# Side-chain swaps in a nanobody against phosphocarrier protein NPr

Target, bacterial NPr: MQSFEYSITDDLGIHARPAGMLVRLAMNYKSEQTIARKDNSAPVSLKRIFTVMGLGVKCGDSVIISAEGEDEEQAINALQDFFRQSL

Starting nanobody: QVQLVESGGGVVQPGRSLRLSCAASGFTGDPFEDGWYRQAPGKQRELVASIAARTGDTNYADSVKGRFTISRDNSKNTMYLQMNSLKPEDTAVYYCATWIRTSTGNAVYWGQGTQVTVSS

The predicted pose of the binder on its target:
């Protein structure tokens, strides 16, 4: 399992457009991928968009992203790049 | 143009049931995921239920588990929310949402909302 923490810089948080891009990116990998709010540890699947959006992540909030599986290294690297570029 | 039209909202007494419908039009192909959200006055919009279109896997807010059921009729391109044992705290505007593939990628679309009021 690999993971990283990220603090959201997008003024609108994880809203519909980046959420859709994020979930579609996650679907390219076989690994189980999750997102959780740092202040509330209930992780949810990154392959379920309405559950991801339902976390209510806002600008300035921190999240923990995890990947576990055969391609977890490739998945975590792609996810980290996406967050840095888009969120 | 993609359109979502909610129906089935209304005013009911506590303990009663309502069934919300959300008819989708203006796209071809299967959605990836459907969901119902609600927003009470002065509160943040919250996820009520979601369903993965291809697997049928569901997710529910803790406050509605055991009382609400999300479902989809693919032949009618319509999603439903069966709301049983309604409580005053379920009072809100309910919005359906769908996540679909488009010609340029993918997008989330929202309905206009339907009011549900539960009062004694």
């Amino acid at each position: 399992m690999q993971s990283f923490e990220y603090s959201i810089t997008d003024d609108l948080g994880i809203h519909a457009r980046p959420a859709g891009m994020l979930v579609r990116l996650a679907m390219n990998y076989k690994s189980e991928q999750t997102i959780a709010r740092k202040d509330n540890s209930a992780p949810v699947s990154l392959k379920r968009i309405f559950t991801v959006m339902g976390l209510g992540v806002k600008c300035g909030d921190s999240v923990i992203i995890s990947a576990e599986g055969e391609d977890e290294e490739q998945a975590i690297n792609a996810l980290q790049d996406f967050f840095r570029q888009s969120l | 143009q993609v359109q979502l039209v909610e129906s089935g909202g209304g005013v009911v007494q506590p303990g009663r049931s309502l069934r919300l419908s959300c008819a989708a039009s203006g796209f071809t192909g299967d959605p990836f995921e459907d969901g119902w959200y609600r927003q009470a006055p002065g509160k943040q919009r919250e996820l009520v239920a979601s369903i993965a279109a291809r697997t049928g896997d569901t997710n529910y807010a803790d406050s509605v588990k055991g009382r609400f059921t999300i479902s989809r009729d693919n032949s009618k391109n319509t999603m439903y929310l069966q709301m049983n044992s309604l409580k005053p705290e379920d009072t809100a505007v309910y919005y359906c949402a769908t996540w679909i593939r488009t010609s340029t990628g993918n997008a989330v679309y929202w309905g206009q909302g339907t009011q549900v009021t539960v009062s004694s």

Residues are numbered sequentially along each chain, not by an antibody scheme. The site on NPr comprised two helical patches, A16 to M27 and I49 to G54, and nearby loop residues K47, R48 and K58. The binder's CDR3 loop lay across both patches, CDR1 and CDR2 met target R48, and framework residues Y37 and L47 rested against target F50.

All structures and binding changes were computed, not measured.

## CDR3 and the helical patches

Trial 1 introduced G29F+R101L+G105S. Neither glycine had a steady contact, while R101 sat near the like charge of target R24. The variant came out far ahead in the prediction and became the working design. L101 packed against target R24 and M27, and binder F32 also reached M27, whereas F29 and S105 found no steady partner. Relief of charge repulsion probably helped, although no swap was tested alone.

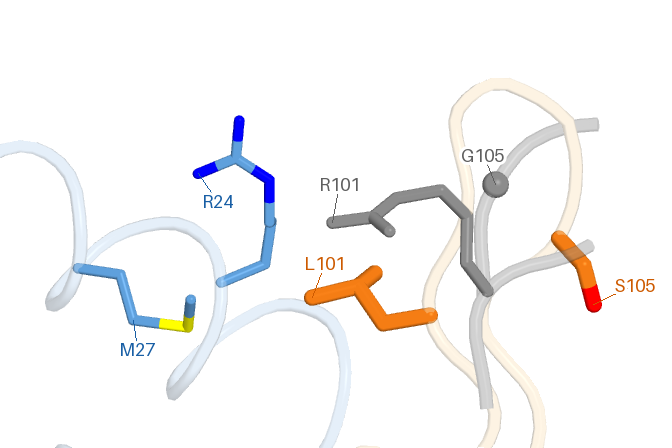
R101L and G105S near target R24 and M27, with old side chains gray, new ones orange and target residues blue. Dashes in these pictures mark polar contacts in a single prediction; the text goes by what most predictions agree on, which may be fewer bonds.

Trial 2 combined G35I+L101D+V108F. G35 had grazed target F50, L101 had lain against target R24 and M27, and V108 against target A16 and F50. The set was predicted to be severely damaging. No reliable pose emerged, so crowding around target F50 by the two enlarged side chains is only a possible cause.

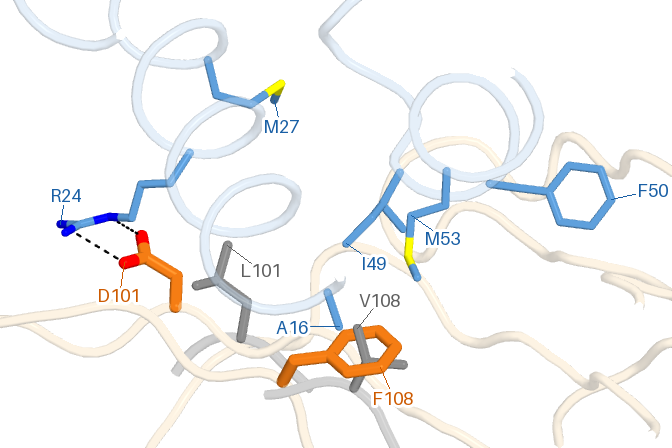
V108F and L101D with target A16, R24, M27 and F50.

Trial 3 tested A97L+W99F+N106Q. A97 had touched target F50, W99 had spanned target G20, V23, M27, I49 and F50, and N106 had met target G20. These swaps were predicted to be advantageous and entered the working design. L97 stayed on target F50, F99 kept all of tryptophan's partners except M27, and Q106 reached target G20, M21 and R24, hydrogen-bonding to the last. A larger residue at 97 may complement a smaller ring at 99, with glutamine adding reach.

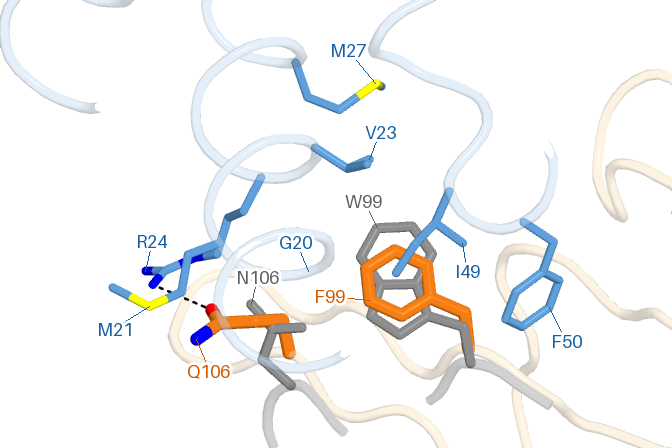
W99F and N106Q with target G20, M21, V23, R24 and F50.

In trial 4, G35L+S105W+Q106D replaced two residues that only brushed target F50 and R24, respectively, and the glutamine bonded to R24. The variant fell far behind in the prediction. L35 met target I49 and F50, but the pose shifted, binder Y37 lost both hydrogen bonds to the target backbone, and D106 held no steady contact. W105 remained peripheral. Bulk at 35 may have displaced the binder.

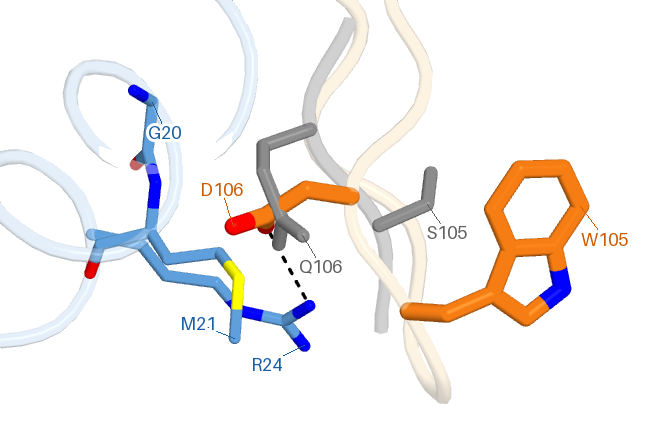
Q106D and S105W near target G20, M21 and R24.

Trial 5 made F32Y+L97A+F99W, altering the ring on target M27 and reverting two residues on target F50. The prediction placed it behind the working design. Y32 and A97 kept those partners and W99 added target R24 and M27, but binder Y37 lost its hydrogen bond to target G54. The leucine and phenylalanine pair may seat the framework better.

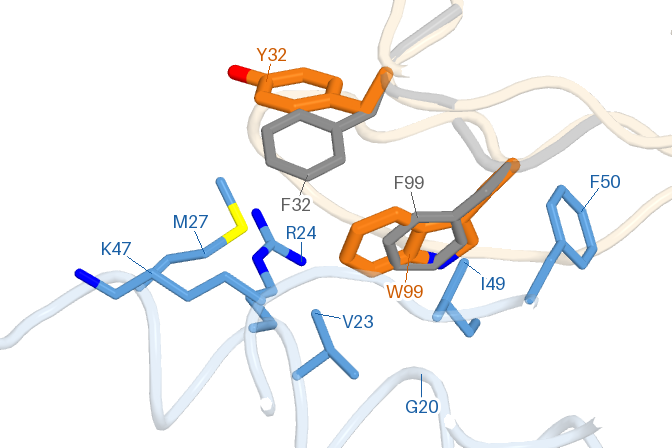
F99W and F32Y with target V23, R24, M27 and F50.

## CDR2 and the surroundings of target R48

Trial 6 applied F32Y+D34L+N59W. F32 had rested on target M27, D34 had skimmed target F50, and N59 had hydrogen-bonded to target R48. The predicted damage was large. Y32 gained a hydrogen bond to the backbone of target K47, L34 stayed marginal, and W59 lay against target T51 without bonding to R48. Losing a polar partner and a negative charge may have outweighed the additions.

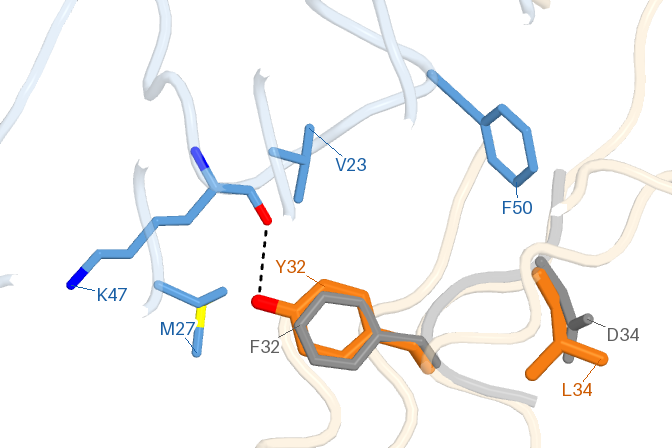
F32Y and D34L with target V23, M27, K47 and F50.

Trial 7 brought in D57E+L97A+Q106R. The backbone of D57 had bonded to target R48, L97 had touched target F50, and Q106 had bonded to target R24. This variant trailed far behind in the prediction. E57 added a salt bridge to target R48 and A97 retained its contact, but R106 placed a positive charge beside target R24. Repulsion there and thinner packing at 97 were plausible costs.

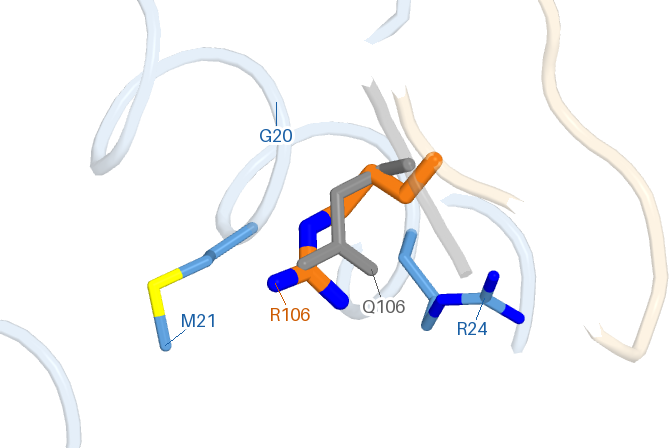
Q106R beside target G20, M21 and R24.

Trial 8 joined G35Y+T58E+L101R. G35 and T58 had been in glancing contact with target F50 and R48, respectively, and L101 had leaned on target R24. The swaps were predicted to be highly damaging. The binder could not be placed with confidence, though bulk at 35 and renewed repulsion at 101 were possible causes.

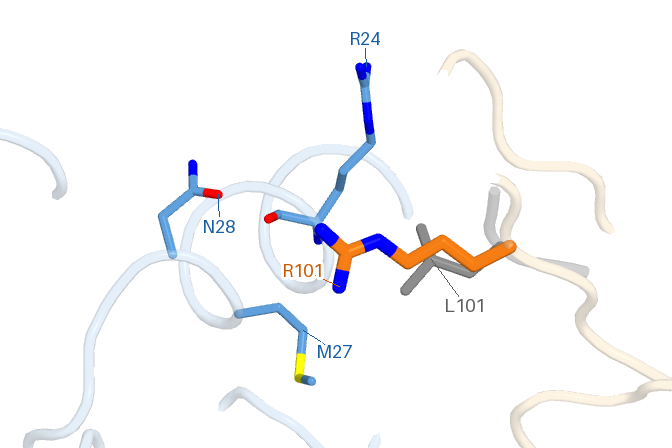
L101R laid onto the working design's pose, near target R24, M27 and N28.

Trial 9 examined I51W+A52W+L97D. I51 had brushed target R48, A52 had packed against it, and L97 had met target F50. In the prediction, the variant came out far behind. With no dependable pose, the cause stayed open: two tryptophans might crowd CDR2, and aspartate would be costly to bury against an aromatic ring.

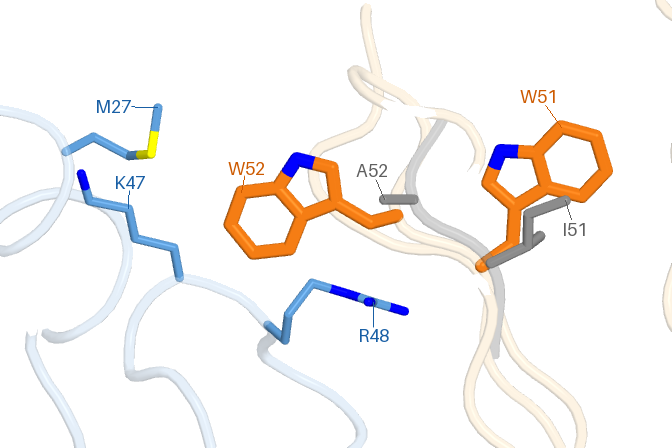
A52W and I51W overlaid on the working design's pose, with target M27, K47 and R48.

## CDR1 and the target's I49 helix

Trial 10 carried E33D+L97A+F99W. E33 had formed a salt bridge with target R48, packed along R48 to F50 and bonded to the backbone of I49, while L97 and F99 had both touched target F50. The combination was predicted to be strongly damaging. D33 kept the bridge but no longer packed against target R48, which also lost its bond to binder D57. Trial 5 shared both reversions and lost less, suggesting that the shorter acid added a cost.

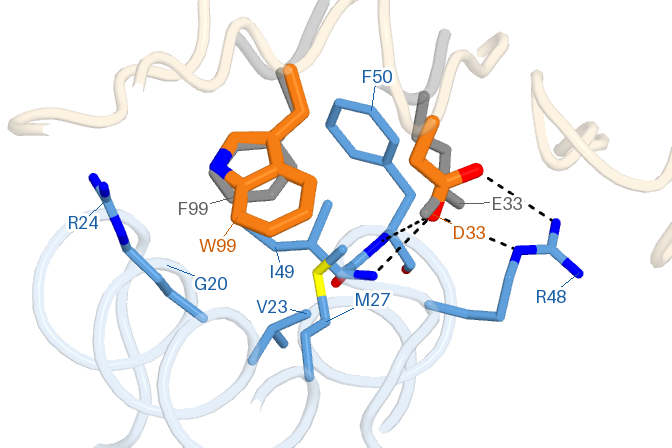
F99W and E33D with target V23, R48, I49 and F50.

In trial 11, F32L+E33G+G35F changed the residues facing target M27, R48 and F50, respectively. It landed far behind the working design in the prediction. No trustworthy pose was found, but glycine cannot form the salt bridge, and position 35 may have lacked room for a ring.

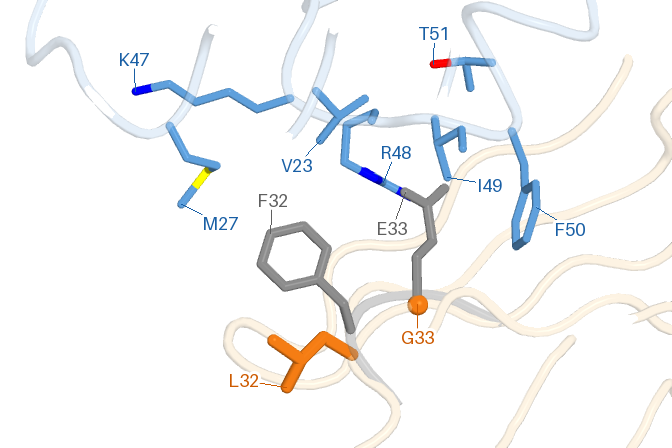
E33G and F32L placed on the working design's pose, with target M27, R48, I49 and F50.

## The rim beside target M21 and R24

Trial 12 introduced A53V+D57E+Q106F. A53 had lacked a steady partner, while D57 and Q106 had hydrogen-bonded to target R48 and R24, respectively. The swaps were predicted to be damaging. V53 stayed unengaged, E57 again bridged to target R48, and F106 extended its packing to target R17. The added contacts perhaps failed to repay the lost hydrogen bond at 106.

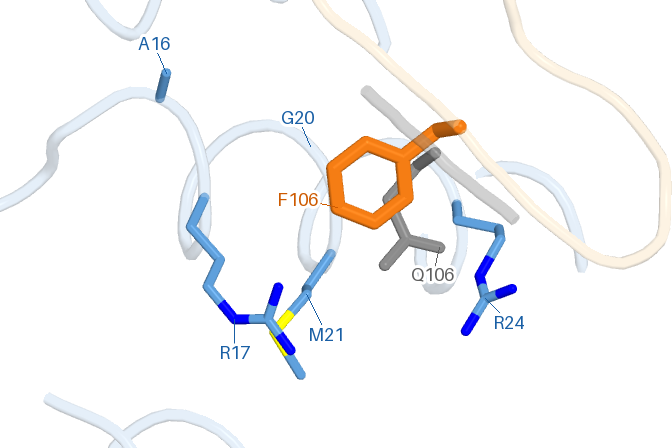
Q106F among target A16, R17, G20, M21 and R24.

Trial 13 tested F29H+Q106N+V108I. F29 had made no lasting contact, Q106 had covered target G20, M21 and R24, and V108 had touched target A16 and F50. The variant came out behind in the prediction. H29 remained free and I108 added target I49 and M53, but N106 retained only target G20. The shorter amide probably lacked the reach to bond with target R24.

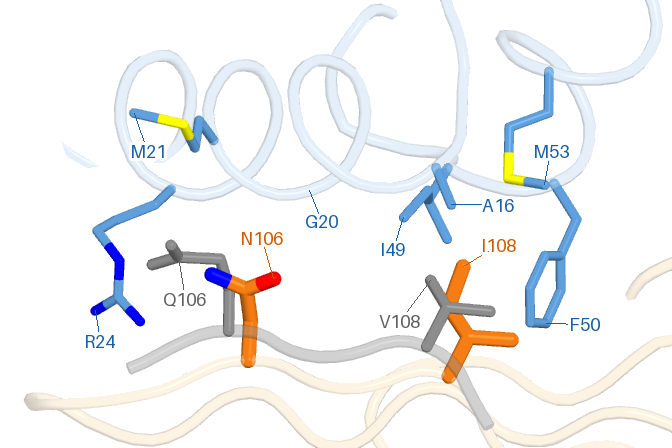
V108I and Q106N with target A16, G20, R24, F50 and M53.

Trial 14 made L101Y+Q106E+V108I, replacing two residues on target R24 and the valine on target A16 and F50. The prediction put it behind by a wide margin. Yet Y101 added target M27, E106 formed a salt bridge with target R24, and I108 again broadened its packing. Only the bond from binder N59 to target R48 was lost elsewhere, so the contacts did not explain so large a drop.

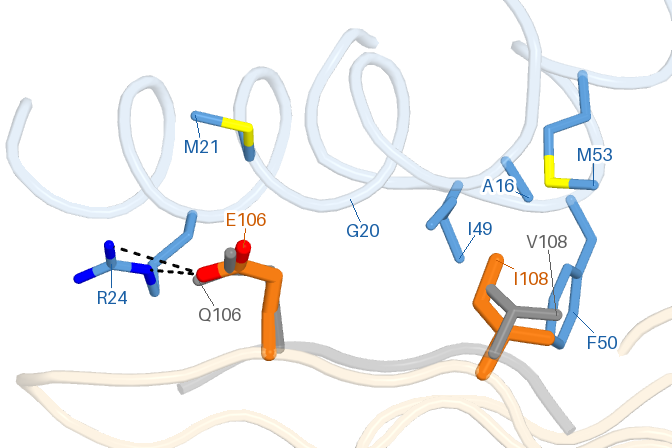
Q106E and V108I with target M21, R24, I49, F50 and M53.

## The centre, around target R48 and F50

Trial 15 combined E33A+S50W+D57G. All three original residues had made polar contacts with target R48, and binder E33 and S50 had also touched target F50. Heavy damage was predicted. No credible pose resulted, possibly because the swaps removed two acids near the target arginine and pushed a large ring beside it.

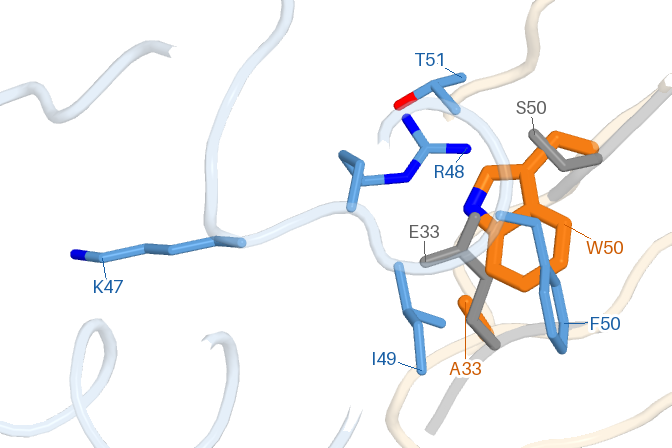
S50W and E33A superimposed on the working design's pose, with target R48, I49, F50 and T51.

Trial 16 applied L97N+T98M+L101A. The leucines had packed against target F50 and R24, respectively, and T98 had grazed F50. This variant finished far behind in the prediction. Each new residue kept the same partner, but binder Y37 and N59 lost their hydrogen bonds to target G54 and R48. Asparagine and alanine probably offered too little nonpolar surface.

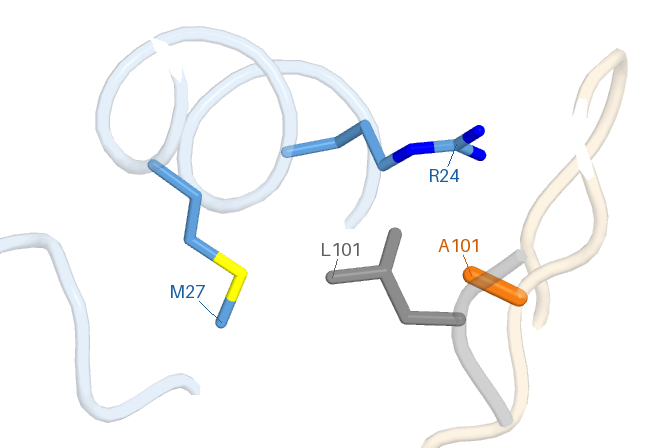
L101A beside target R24 and M27.

## The resulting interface

The best design came from trial 3. It carried G29F+A97L+W99F+R101L+G105S+N106Q and came out far ahead of the start in the prediction, with moderate confidence in its modelled interface.

Final nanobody: QVQLVESGGGVVQPGRSLRLSCAASGFTFDPFEDGWYRQAPGKQRELVASIAARTGDTNYADSVKGRFTISRDNSKNTMYLQMNSLKPEDTAVYYCLTFILTSTSQAVYWGQGTQVTVSS

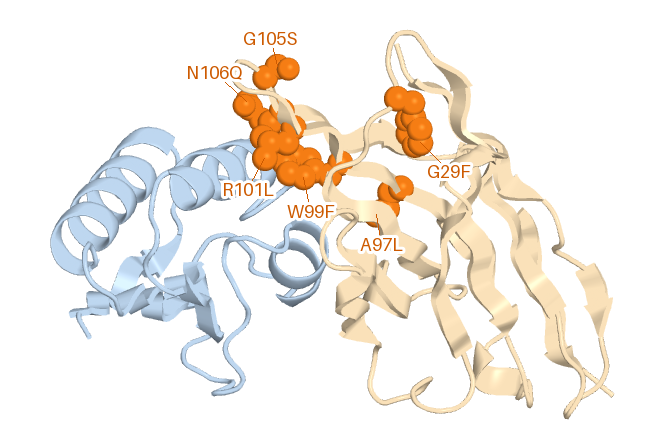
The whole final complex, with the target pale blue, the binder pale orange and side chains that differ from the start as orange spheres.

Because swaps always came in groups, preferences at single positions are inferences. The predictions favored nonpolar packing around target F50 by binder L47, L97, F99 and V108, with Y37 bonding to the target backbone. At target R48, they favored glutamate at binder position 33, supported by compact polar residues at 50, 57 and 59. Beside target R24, they favored uncharged partners: leucine at 101 and glutamine at 106.

The predictions argued against positive charge near target R24, polar residues at binder position 97, a shortened or missing acid at 33, and tryptophans in CDR2. Every variant with a bulky residue in place of binder G35 fell far behind, and extra contacts or salt bridges alone did not ensure stronger predicted binding.